# Fitting a minibinder to the helical surface of a DUF2383 protein

This site on the DUF2383 domain-containing protein poses a mixed chemical problem. Greasy side chains lie among glycines and alanines, with lysines and acidic residues close by, so a binder has to cover nonpolar surface without leaving charges short of water or partners.

Target sequence: MDKNEALIQEVYKNTKMGGDSIIDLIDRANDPKFRSEMTSELESYRRFSEEASRRLQERGLKPTELTATAKMGAKLGMAFNTLLDTTTSHLAELMINGATMGIIDLEKKLNDGTYSCDAKNLAEDVLKFEKSTVERLGEFL

Starting minibinder, 64 residues: MSEEQLKELKKLGRQYIRLTAEFFKEFKRENGYLPGWNDLIDFEQNDPEVQKVFADMLDILNQD

The binder's second helix lies against target M17, M101 and D105, while its first and third helices meet the target helix bearing G73, L76 and G77. Target residues are labelled as such throughout, and all others are the binder's. Every structure and every shift in binding here is computed, not measured.

## The second helix and the loop before it

Y33R/W37Q versus the starting design: predicted to be stronger. The glutamine keeps tryptophan's contacts with target M17 and M101, and a backbone-to-backbone hydrogen bond with target M101 replaces the bond to target G98. R33 puts a like charge beside target K108, which loses its salt bridge to D39, but K10, L12 and Q45 all gain contacts. Neither change can be credited alone, and both enter the working design.

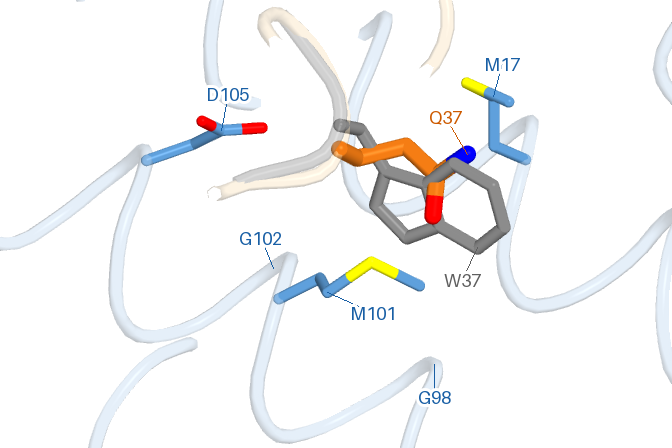
W37Q beside target M17, G98, M101 and D105, with the old side chain gray, the new one orange and target residues blue. In every panel, a dashed line is a polar contact in that particular model; the text counts only contacts that most of the models share.

What L12F/N38D does is reduce predicted binding. F12 meets target F80, as leucine does. D38 trades hydrogen bonds to target E10 and K13 for a salt bridge to that lysine, but also brings its charge near target E10 and D105. Repulsion is a plausible cost, though L12F may contribute.

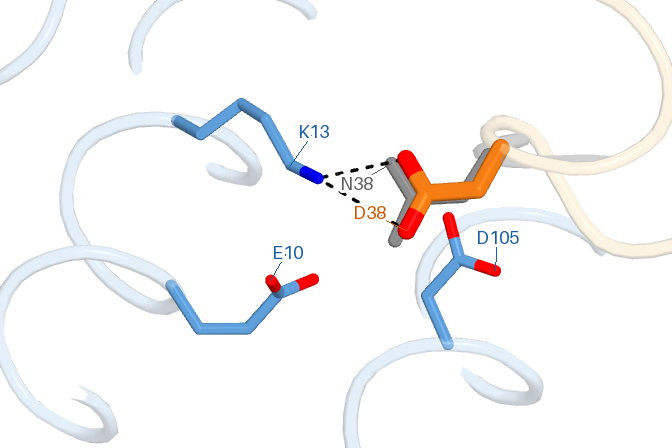
N38D among target E10, K13 and D105.

The G36R variant, built from the working design, is predicted to be much the weaker binder. The loop glycine just grazes target M101, I104 and D105, and with arginine there is no reliable model of the complex. There may simply be no room for a long side chain.

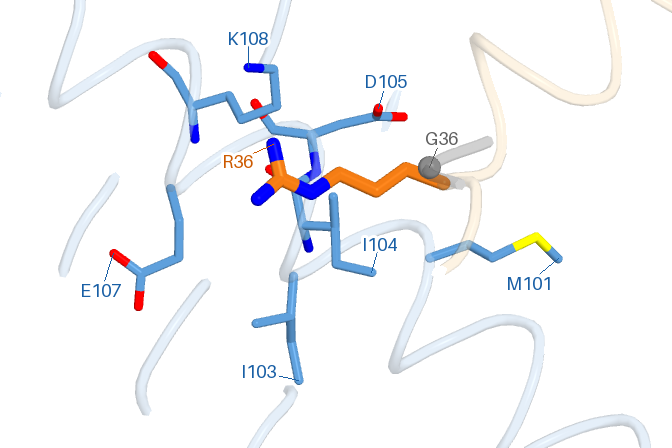
G36R laid onto the earlier design's pose, near target M101, I104, D105 and K108.

## The third helix, the loop and the first helix

L58V versus the working design: weaker in the prediction. Leucine rests on target L76, whereas the shorter valine only brushes target M72, and Q45 loses target A70. Leucine's reach seems to matter.

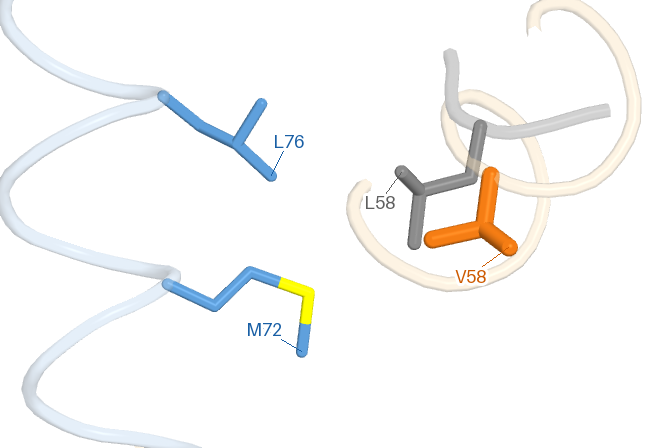
L58V near target M72 and L76.

What G36A does is sharply reduce predicted binding. Even one added methyl leaves the binder without a dependable placement. Since arginine fares similarly, I suspect either a very close approach to the target or a backbone turn that only glycine makes comfortably.

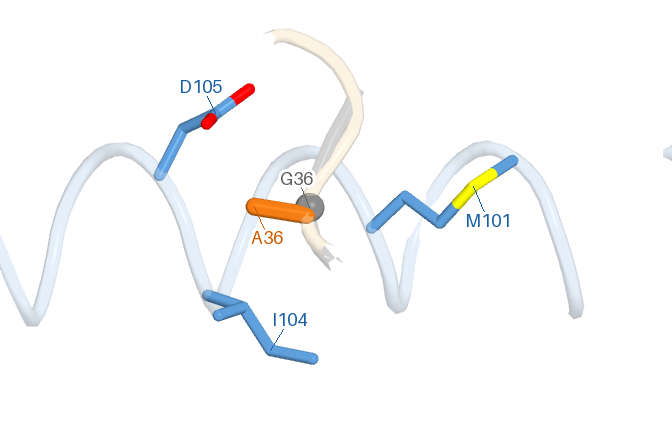
G36A near target M101, I104 and D105.

Built from the working design, F24L/L58V is modelled as a far weaker binder. L24 hardly reaches target M101, which the phenyl ring sits against. V58 settles on target M72 instead of L76, and K10 loses target L83. The drop exceeds that of L58V alone, suggesting that the ring at 24 makes its own contribution.

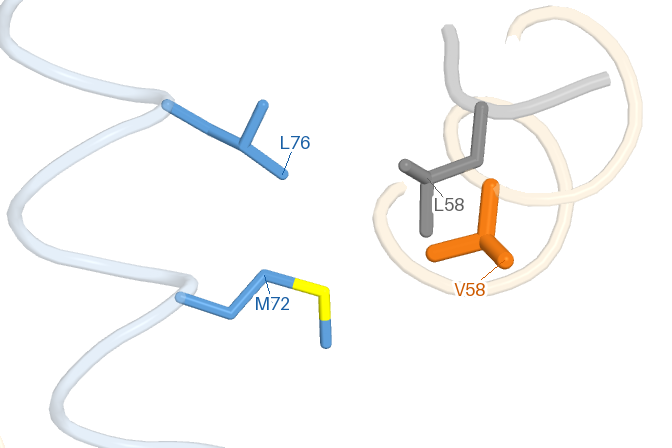
The L58V change of this pair, with target M72 and L76.

## Along the target helix from G73 to F80

L12I/F54V versus the working design: predicted to be far weaker. I12 still meets target F80, but V54 only skims the helix where F54 spans target G73, L76 and F80. Y16 and V53 also lose target F80, although L9 gains it. A glycine leaves a hollow on a helix that a ring can fill, so losing F54 is the likelier cause, though the changes are not separated.

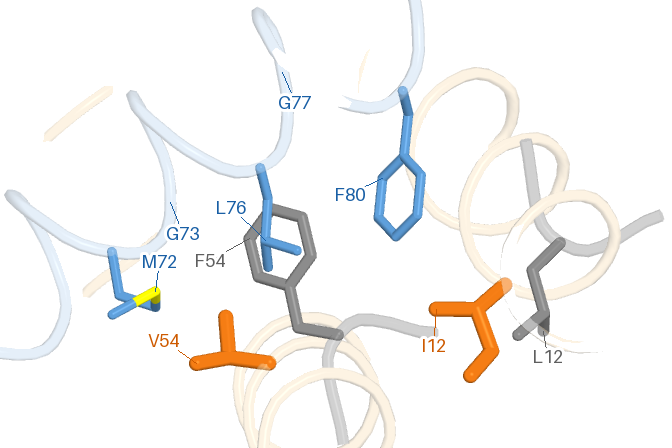
F54V and L12I with target G73, L76 and F80.

What E44D does, basically, is lower computed binding. Both acids make only glancing contact with target G73, so the local picture does not explain it. Farther off, L12 loses target F80 and L58 loses target L76, perhaps through a small change in seating.

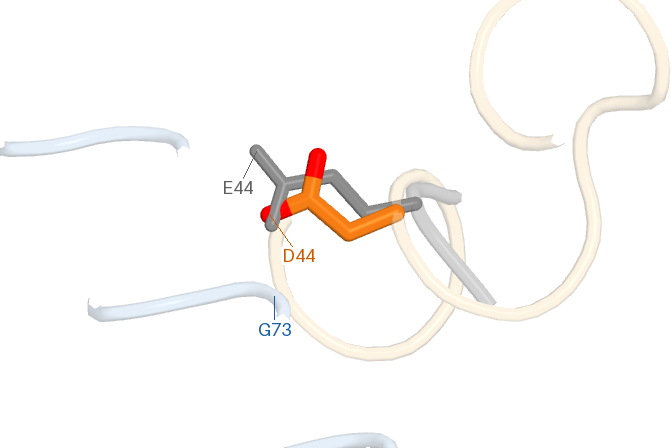
E44D beside target G73.

The G13S/Y16H variant of the working design is expected to bind far more weakly, and its position on the target is uncertain. In the working design, Y16 lies across target G77 and F80, and G13 just reaches that phenylalanine. A smaller ring at 16 and a polar side chain at 13 could each suit this nonpolar patch poorly.

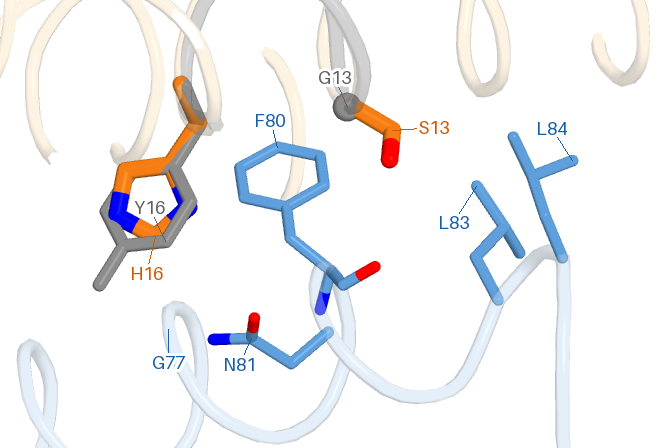
Y16H and G13S laid onto the earlier design's pose, by target G77, F80 and L83.

G13A/M57Y versus the working design: stronger, as predicted binding goes. Alanine's methyl now nestles against target F80 and L83, while tyrosine keeps methionine's partners, target L76 and F80. Filling a small gap could help, as could offering a broad, rigid ring. Both changes are carried forward, their shares unknown.

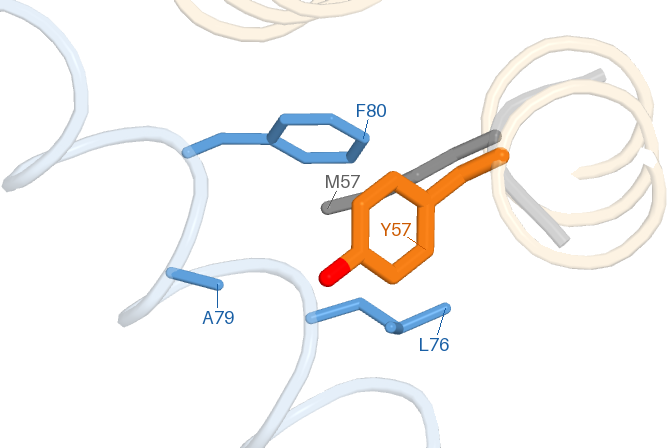
M57Y with target L76, A79 and F80.

## The patches around target F80 and M101

What A13L/L40I does is cut predicted binding severely, leaving no trustworthy bound structure. Leucine may overfill the space that alanine occupies by target F80 and L83. Alternatively, isoleucine's branching near the backbone may disturb the fit of position 40 against target M101.

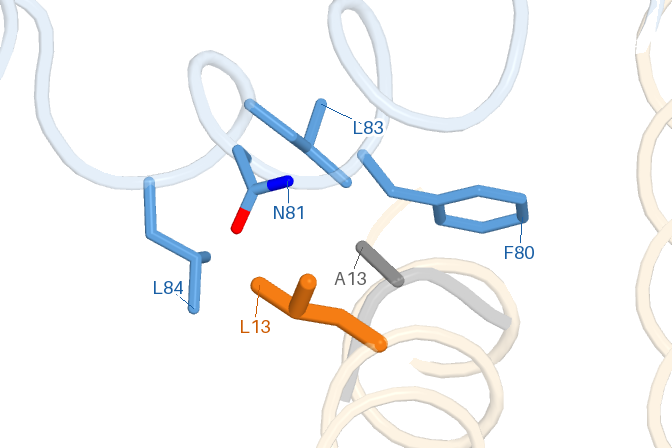
A13L near target F80, N81, L83 and L84.

Made from the working design, A13V/Q37L is computed to be much the weaker binder. L37 retains glutamine's contacts, backbone hydrogen bonds included. However, the binder shifts: V13 meets target A79 and F80, L12 and Y16 come off that phenylalanine, and K10 leaves target L84, though N38 gains a hydrogen bond to target D105. This again fits crowding at 13, without clearing Q37L.

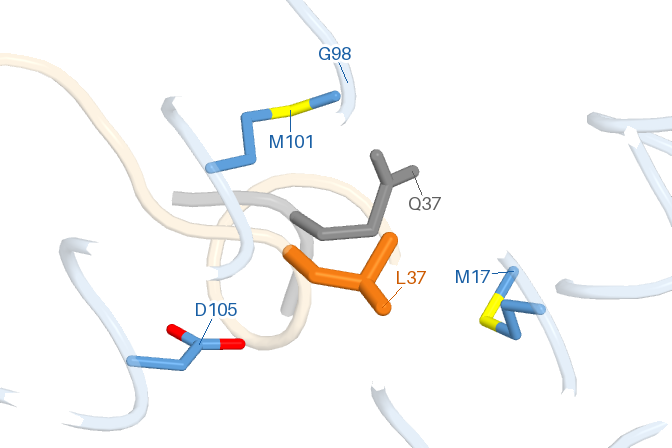
Q37L with target M17, G98, M101 and D105.

Q37N/Y57W versus the working design: modelled as weaker. The shorter amide still touches target M17 and M101, but the backbone hydrogen bond to the latter is gone, as is Q45's contact with target A70. W57 adds target A79 to its neighbours. Glutamine's length may help position the backbone, though tryptophan could carry its own cost.

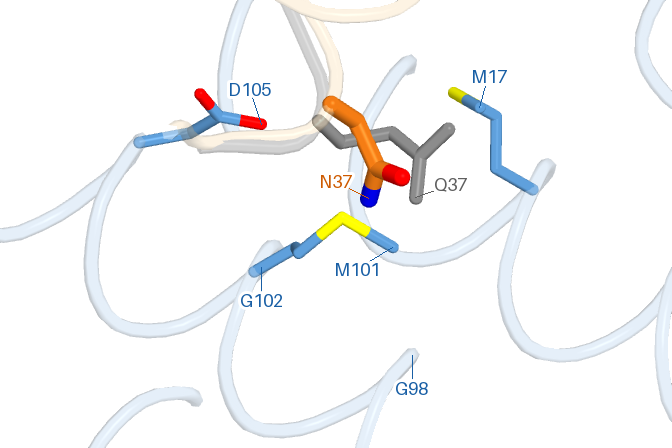
Q37N beside target M17, M101 and D105.

What F24Y/I41V does is weaken predicted binding. Y24 scarcely meets target M101, and V41 only grazes target M17 and A70, where isoleucine sits firmly against target M17 and L66. The added hydroxyl and the lost methyl each seem to loosen packing on a methionine.

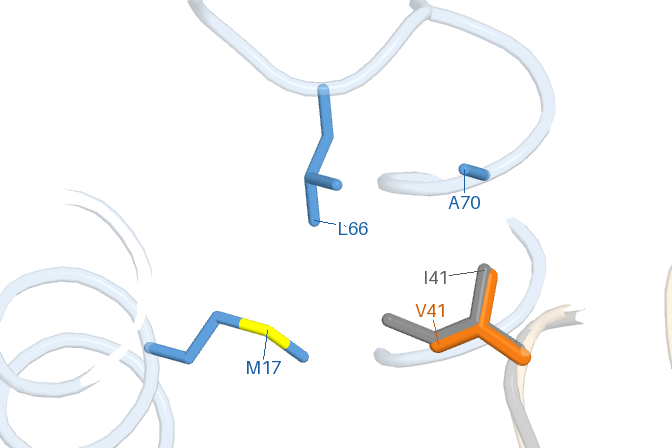
I41V among target M17, L66 and A70.

The V53A variant, built from the working design, is predicted to be the stronger binder, and the change is kept. Both side chains lean on target F80, so the contacts do not explain the gain. Alanine's greater preference for helices is one possibility.

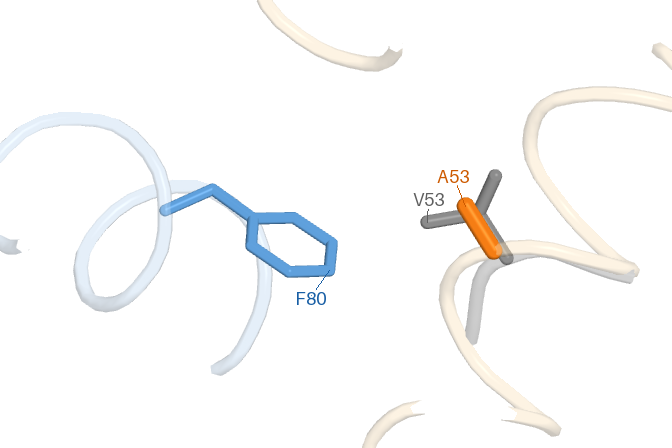
V53A beside target F80.

## The loop beside target K108

R33W versus the working design needs reading alongside the other variants.

That sequence of comparisons continues with Y16N/Q37F versus the working design: predicted to be far weaker. No credible placement emerges. Asparagine is probably too small and polar to replace tyrosine over target G77 and F80, and phenylalanine may disturb the backbone bonds at 37. Bulk alone is a doubtful explanation there, since the starting design accommodates tryptophan.

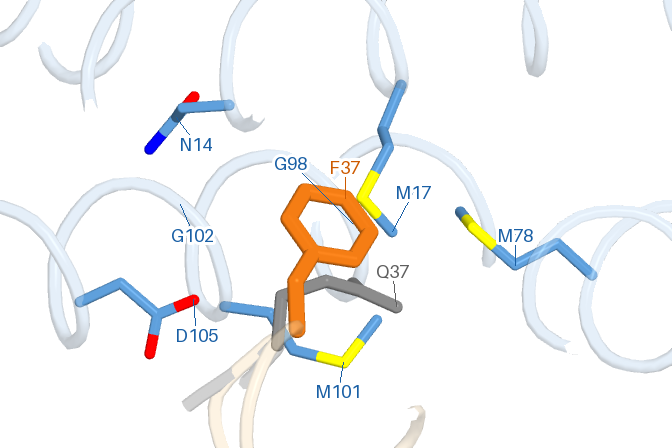
Q37F near target M17, G98, M101 and D105.

What R33W does, basically, is leave predicted binding about where it is. Tryptophan removes the like charge beside target K108, and D39 regains its salt bridge, but the ring makes little contact with that lysine. These effects may cancel, and the working design keeps arginine.

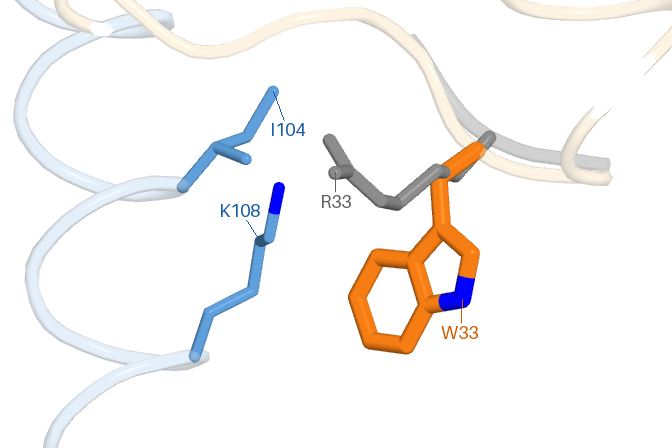
R33W beside target I104 and K108.

## The whole interface

The best design carries G13A/Y33R/W37Q/V53A/M57Y. It is predicted to bind far better than the start, with a confidently modelled interface.

Final sequence: MSEEQLKELKKLARQYIRLTAEFFKEFKRENGRLPGQNDLIDFEQNDPEVQKAFADYLDILNQD

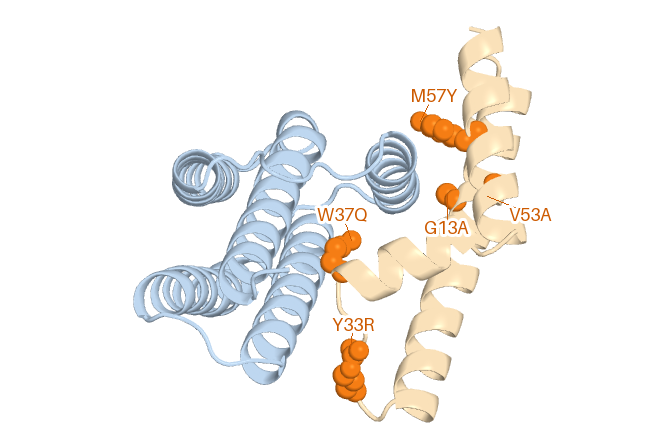
The final complex, with the target pale blue, the binder pale orange and side chains that differ from the start as orange spheres.

The predictions favor aromatic cover along the target helix from G73 to F80, supplied by Y16, F54 and Y57, with leucines at 12 and 58 alongside. Among these large groups they prefer small ones, alanine at both 13 and 53. Every variant with something larger than alanine at 13 fares badly, though always in company with another change.

Around target M17 and M101, they favor F24, L40 and I41 for nonpolar packing, and Q37 with its backbone bonded to target M101 and D105. Neutral N38 suits the mixed charges nearby. Most of these preferences rest on paired changes, whereas single changes directly support glycine at 36, glutamate over aspartate at 44, and latitude at 33. The predictions argue against adding a side chain at 36, placing an acid at 38, or shrinking the residues at 16, 24, 41, 54 and 58.